Replacements in an antibody Fv against a bacterial phosphoribosyltransferase family protein

The target was a bacterial phosphoribosyltransferase family protein, or possibly one domain of it: MYLNGVEPGDRVVIVDDLISTGGTLIGLVEAVRRAGAHVEQIVCVAEKADYAGVERVRDATGLDVTTLVRVSVAGDMSRVLDVNY

The starting Fv, with heavy (HC) and light (LC) chains each numbered sequentially, was: VH: QVQLVQSGAEVKKPGASVKVSCKASGYTFTNGAMHWVRQAPGQGLEWMGRITGKSGTTKYAPRLQDRVTMTRDTSTSTVYMELSSLRSEDTAVYYCARLSPFTDRWYWGQGTTVTVSS VL: DVVMTQSPLSLPVTLGQPASISCKSSQSLLLEDDINLLHWFQQRPGQSPRRLIYKASNRASGVPDRFSGSGSGTDFTLKISRVEAEDVGVYYCMQTFEIPYTFGQGTRLEIK

Folding the sequences together gives this model.
Amino acid sequence: MYLNGVEPGDRVVIVDDLISTGGTLIGLVEAVRRAGAHVEQIVCVAEKADYAGVERVRDATGLDVTTLVRVSVAGDMSRVLDVNY
Amino acid sequence: QVQLVQSGAEVKKPGASVKVSCKASGYTFTNGAMHWVRQAPGQGLEWMGRITGKSGTTKYAPRLQDRVTMTRDTSTSTVYMELSSLRSEDTAVYYCARLSPFTDRWYWGQGTTVTVSS
Amino acid sequence: DVVMTQSPLSLPVTLGQPASISCKSSQSLLLEDDINLLHWFQQRPGQSPRRLIYKASNRASGVPDRFSGSGSGTDFTLKISRVEAEDVGVYYCMQTFEIPYTFGQGTRLEIK
Repeated sequence: MYLNGVEPGDRVVIVDDLISTGGTLIGLVEAVRRAGAHVEQIVCVAEKADYAGVERVRDATGLDVTTLVRVSVAGDMSRVLDVNY
Repeated sequence: QVQLVQSGAEVKKPGASVKVSCKASGYTFTNGAMHWVRQAPGQGLEWMGRITGKSGTTKYAPRLQDRVTMTRDTSTSTVYMELSSLRSEDTAVYYCARLSPFTDRWYWGQGTTVTVSS
Repeated sequence: DVVMTQSPLSLPVTLGQPASISCKSSQSLLLEDDINLLHWFQQRPGQSPRRLIYKASNRASGVPDRFSGSGSGTDFTLKISRVEAEDVGVYYCMQTFEIPYTFGQGTRLEIK
């Protein structure tokens, strides 16, 4: 992974549309930190709550993930659990 | 500098409860979560659960779920772990621990020895 | 529950010689982007644990480079290239893939 425009000492906010398993965000935080920058906050529009991604990101990076909508997906249906906007 | 300072050793009888405290300093308490891990004499580590600083939400190990309660007090930056219906096999050193998002370090308290004996 | 199995459980080593500790999980700990949620801790006699390796292969800050981690999925290894007297203690692997988080039984490293 290659980060354009991230320089040592930068303070970064990560914004993404969806978190599920958390692997992509854990990898991205690691990439930002390897560039010498600091992650201030992670914000996602939606969370697939069934996939435990927020928990994994917290326990792998120490960072909370702020989510605007939490959903549960069961079969071919989605259910809104929380709205935070 | 992150520090986790735990309450002192306790001796309890079977059937009683114990409440161990863990006072945090050197970071924003409401970030992340505090974990509790215990270690029986001569044995390995057992994860008990965790509580988030901001919302106070908890997740517990299923084996302990009926007997463990974790709470926090944001005004004193302190987390509490209470274990009820104590048995002799609950004799252990109890640790609080957390991962810092700023130092990428996992910090542990000094441990609290709880002895359960008749 | 994810079961973590370490071997050996007792590891006597001559100073200056290498040491190797195996950790196997009952299910894969691998996420996307080659992220393995497997960590190694060291507990010296009378002390709290400290993290050595996180996410299978990343050395924590302040940990000597003689410590290295490798593996993926279900099989992981901690290596010490040249054992020193200060390395005496118990080593644990831990998974944070799913709750309840679980540790291996521990490997006691001693100088013979």

All structures and outcomes here were computed predictions, with no experimental check.

If tested, the CDR-H3 mutant HC L99->A was expected to come out far behind the starting design. The leucine had rested against target A60, T61 and G62, where a helix runs into a loop, and with alanine the Fv could not be placed reliably. A methyl group was probably too small to cover that patch. The starting sequence remained the working design.

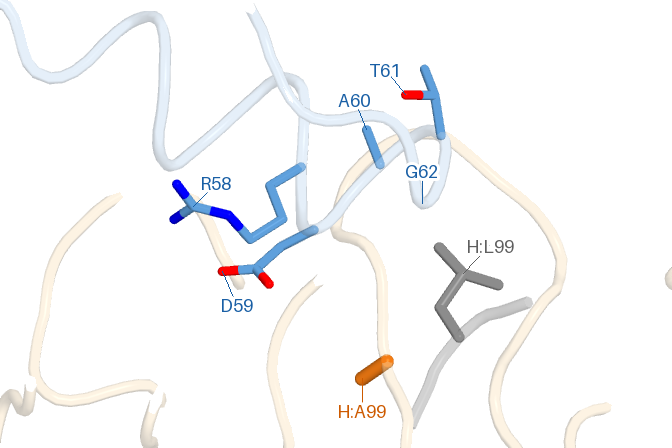
HC L99->A beside target R58 to G62, with the old side chain gray, the new one orange and target residues blue. In every panel, a dashed line is a polar contact in that particular model; only those that persist from model to model count as bonds in the text.

The predicted change in binding for HC T52->S, in CDR-H2, was a large decrease. The threonine had only grazed target R58, yet removing its methyl group left no dependable model of the complex. So faint a contact did not explain the loss.

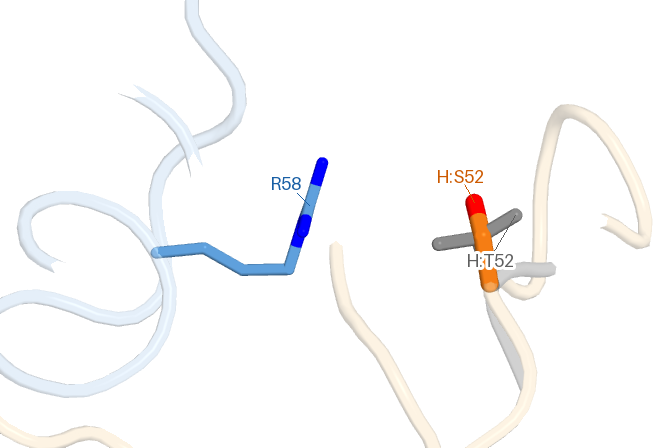
HC T52->S beside target R58.

For LC A60->L, in CDR-L2, the model expected binding to rise, and the leucine entered the working design. Neither side chain touched the target consistently, although in the mutant HC L99 gained packing against target D59. Any benefit was presumably indirect, perhaps a small shift in how the loops sat.

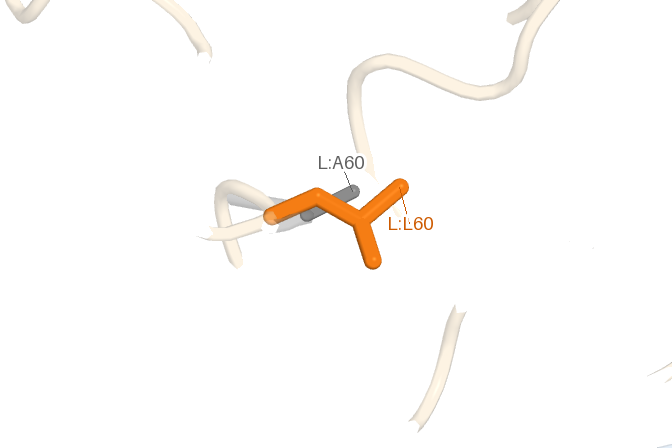
LC A60->L, with no target residue near enough to draw.

With HC S100->T, in CDR-H3, the modelled Fv appeared to bind far less tightly than the working design. The serine had brushed target T61 and G62, while threonine gave no convincing bound arrangement. Its branched side chain may have crowded the loop or altered its shape.

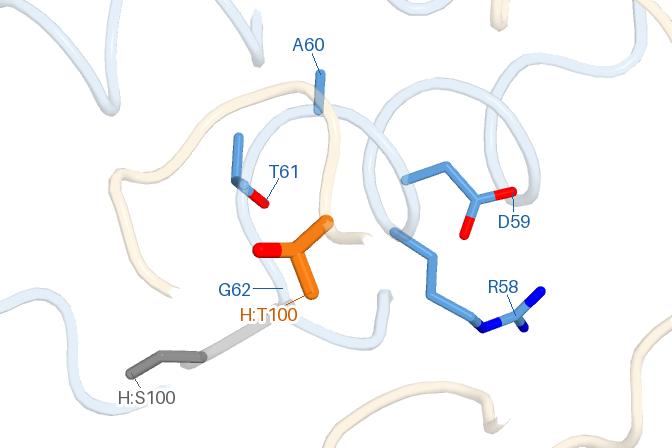
HC S100->T near target T61 and G62.

In a test, HC S100->G was predicted to finish far behind the working design. The serine's light contact with target T61 and G62 again gave way to an uncertain placement, possibly because glycine loosened the loop. Losses with both a larger and a smaller residue suggested that serine helped shape CDR-H3, and it stayed.

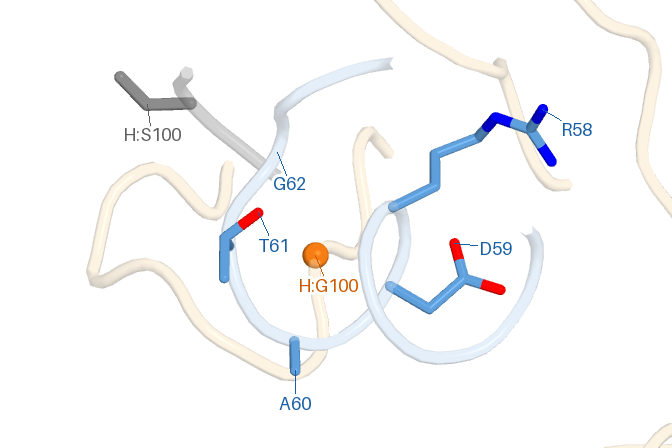
HC S100->G near target T61 and G62.

For LC L37->I, in CDR-L1, the computed effect on binding was a decrease. Leucine had packed against target R56, whereas isoleucine only skimmed target I26 and R56. The two are equal in size, so branching nearer the backbone probably drew the side chain away from the arginine. Leucine was kept.

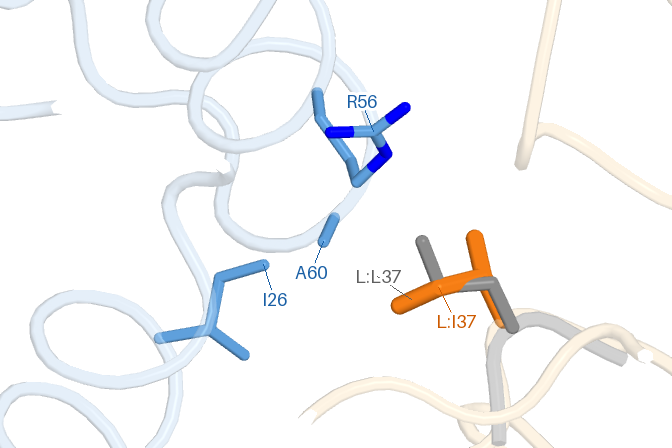
LC L37->I with target I26, R56 and A60.

For HC L99->Q, the model expected binding to fall steeply. In the working design this leucine lay across target D59 through G62, and the glutamine mutant had no trustworthy placement. Together with the alanine result, this suggested that the site needed both bulk and a nonpolar surface.

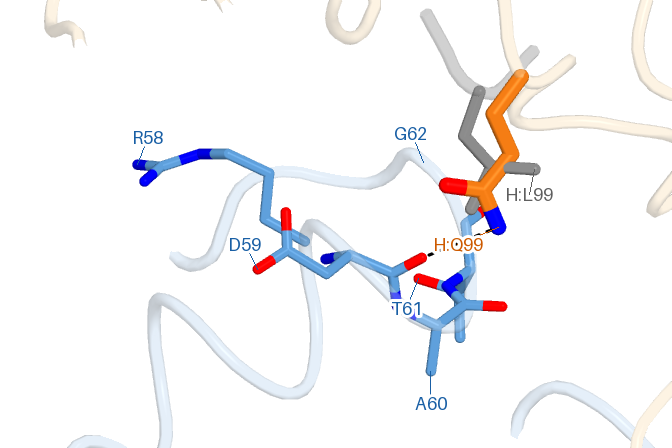
HC L99->Q beside target R58 to G62.

With LC Y101->K, in CDR-L3, the Fv was predicted to bind more tightly, and the replacement was carried forward. The tyrosine had hydrogen-bonded to target D59 and leaned against it, while lysine formed a salt bridge with it. LC T96 also gained packing on that aspartate, and HC H35 lost its hydrogen bond there. Pairing the carboxylate with a positive charge seemed to outweigh what was given up.

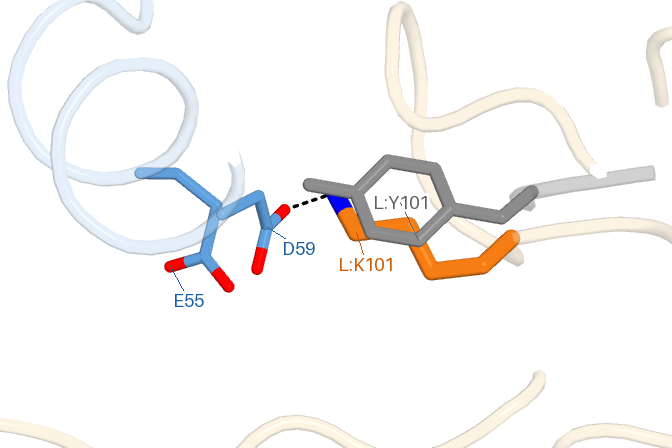
LC Y101->K with target E55 and D59.

If tested, LC I35->G, in CDR-L1, was expected to trail the working design by a wide margin. The isoleucine had covered target G23 and I26 on a helix. Glycine made no consistent contact, and the Fv sat differently on the target, suggesting that this hydrophobic contact had helped fix its orientation.

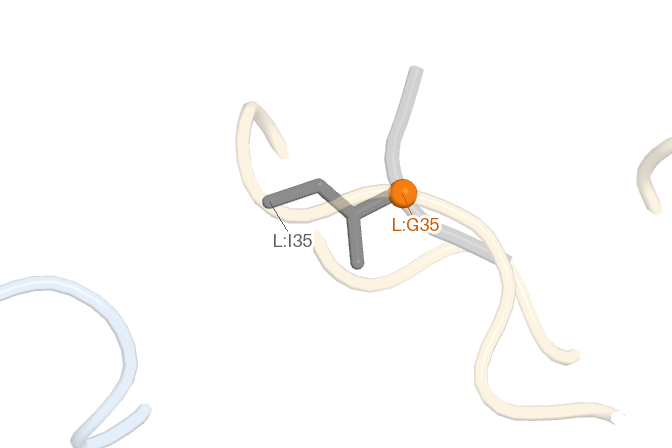
LC I35->G, with no target residue close enough to show.

The predicted change in binding for LC F97->Q, in CDR-L3, was essentially none. The backbone hydrogen bond to target R56 survived, and the ring's packing on that arginine gave way to a side-chain hydrogen bond. LC E98 gained a salt bridge to target R56, and LC K101 gained packing on target D59. These exchanges apparently balanced out, and phenylalanine stayed.

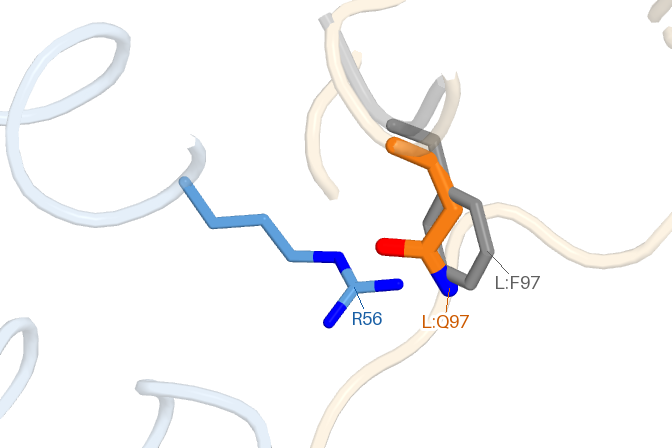
LC F97->Q beside target R56.

For LC L37->E, the model expected binding to drop sharply. Glutamate could in principle have paired with target R56, where the leucine had packed, but no credible complex emerged. Taken with the isoleucine mutant, this pointed to a need for a nonpolar side chain of the leucine's shape.

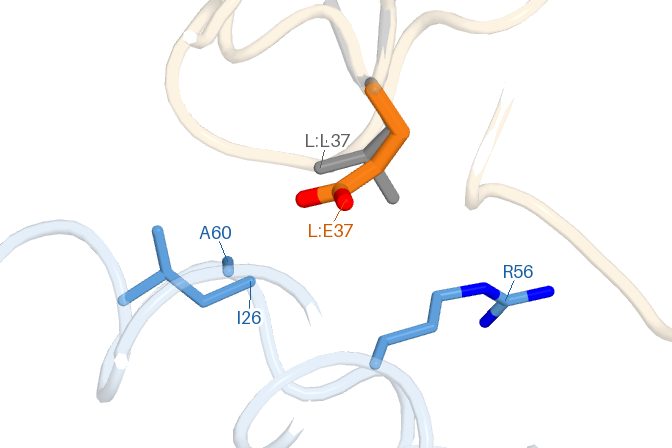
LC L37->E with target I26, R56 and A60.

With HC F102->Y, in CDR-H3, the modelled Fv appeared to bind about as tightly as before. The phenylalanine, which had touched target H38 at the start, had no consistent contact in the working design. Tyrosine only just reached target R33, and HC P101 lost its packing on target G62. The hydroxyl seemed to offer little and was not adopted.

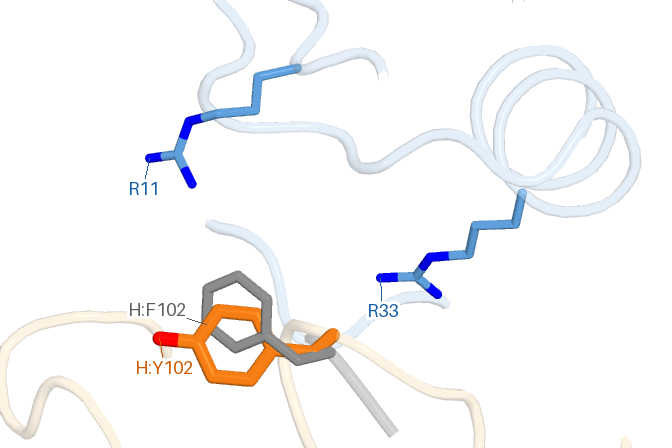
HC F102->Y with target R11 and R33.

Put to a test, LC T96->R, in CDR-L3, was predicted to land far behind the working design. The threonine had sat against target D59, and with arginine the model could not settle on a complex. The long side chain probably lacked room, and it may also have repelled LC K101, which was already paired with that aspartate.

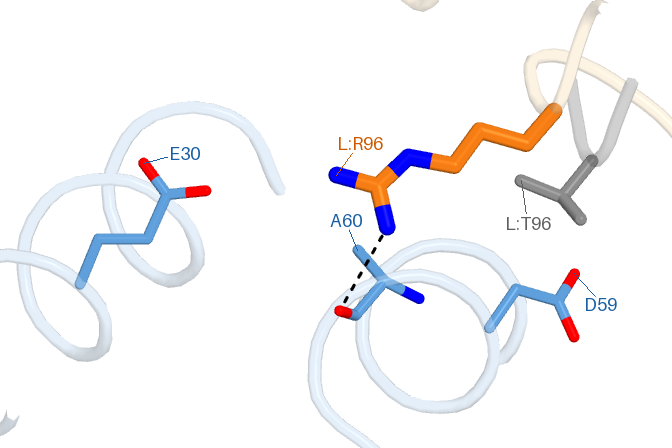
LC T96->R with target E30, D59 and A60.

For HC D104->N, in CDR-H3, the computed effect on binding was an increase, and asparagine joined the working design. A salt bridge to target R33 became a hydrogen bond plus packing. HC F102 regained its contact with target H38, and framework residue LC Y54 gained a hydrogen bond and packing with target E30. Removing a negative charge may have eased the approach to that glutamate, which lay a helical turn from the arginine.

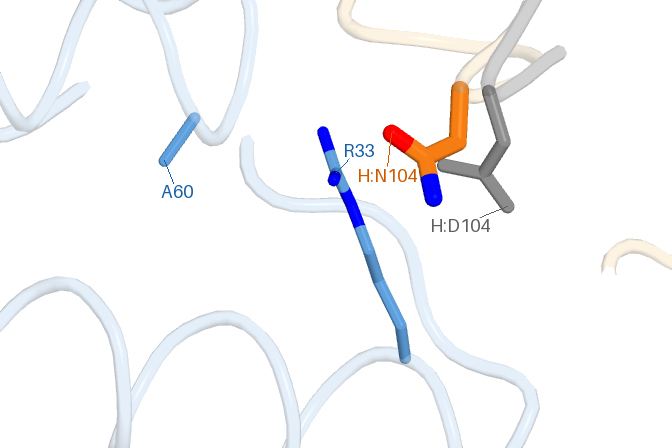
HC D104->N with target R33 and A60.

For HC G32->Y, in CDR-H1, the model expected binding to fall greatly. The glycine backbone had hydrogen-bonded to target D64, and the tyrosine mutant could not be positioned with confidence. A bulky ring plausibly blocked the close approach that this bond required.

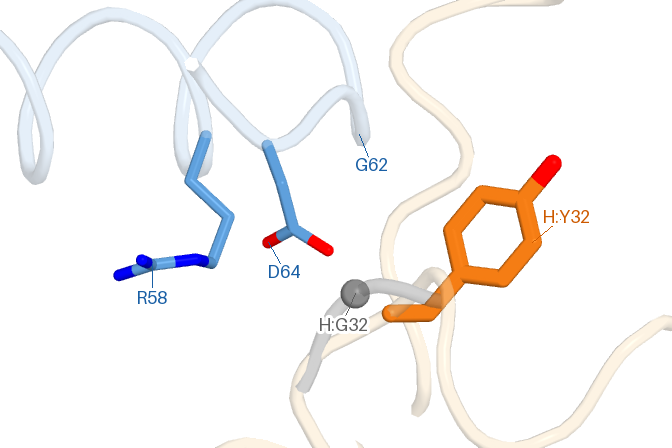
HC G32->Y with target R58, G62 and D64.

With LC F97->Y, the Fv was predicted to bind about as tightly as the working design, which was left unchanged. Both residues made the backbone hydrogen bond to target R56. Since glutamine had also preserved it, the main chain seemed to matter more here than the side chain.

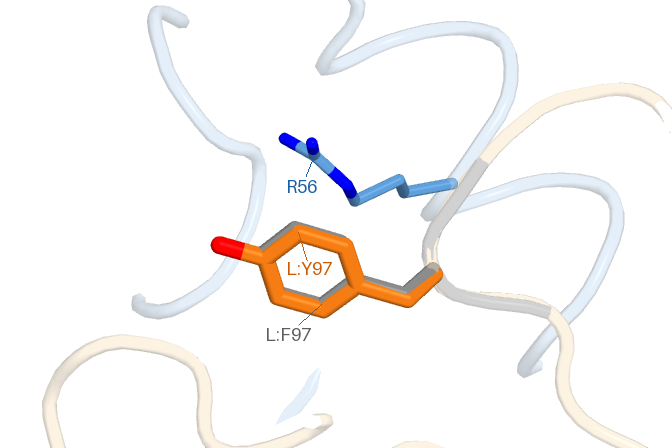
LC F97->Y beside target R56.

The best design overall carried LC A60->L, LC Y101->K and HC D104->N. It was predicted to bind far better than the start, with moderate confidence in its modelled interface. Its sequence was: VH: QVQLVQSGAEVKKPGASVKVSCKASGYTFTNGAMHWVRQAPGQGLEWMGRITGKSGTTKYAPRLQDRVTMTRDTSTSTVYMELSSLRSEDTAVYYCARLSPFTNRWYWGQGTTVTVSS VL: DVVMTQSPLSLPVTLGQPASISCKSSQSLLLEDDINLLHWFQQRPGQSPRRLIYKASNRLSGVPDRFSGSGSGTDFTLKISRVEAEDVGVYYCMQTFEIPKTFGQGTRLEIK

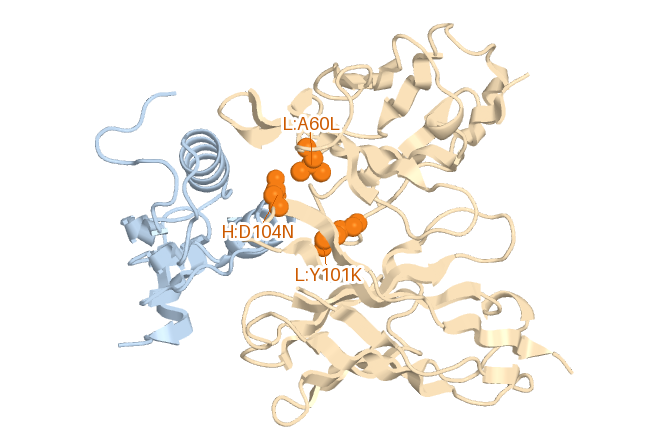
The whole final complex, with the target pale blue, the Fv pale orange and side chains that differ from the start as orange spheres.

Against this target, the predictions favored well-fitted aliphatic side chains at the main packing sites: leucine at HC 99 against target T61 and G62, leucine at LC 37 against target R56, and isoleucine at LC 35 against target G23 and I26. They favored lysine at LC 101, which bridged target E55 and D59 in the final model, and neutral asparagine over aspartate at HC 104, facing target R33. Leucine at LC 60 was preferred without contacting the target. Salt bridges from HC R50 to target E55 and from LC K55 to target E30 appeared in both the starting and final models, but neither position was varied.

The predictions also favored keeping HC G32, HC T52 and HC S100, small residues that proved sensitive to replacement, while LC 97 and HC 102 tolerated the alternatives tried. They argued against shrinking, rebranching or adding polarity to the aliphatic contacts, against bulk at HC 32, and against placing a charge at LC 37 or LC 96 merely because the target offered an opposite charge nearby.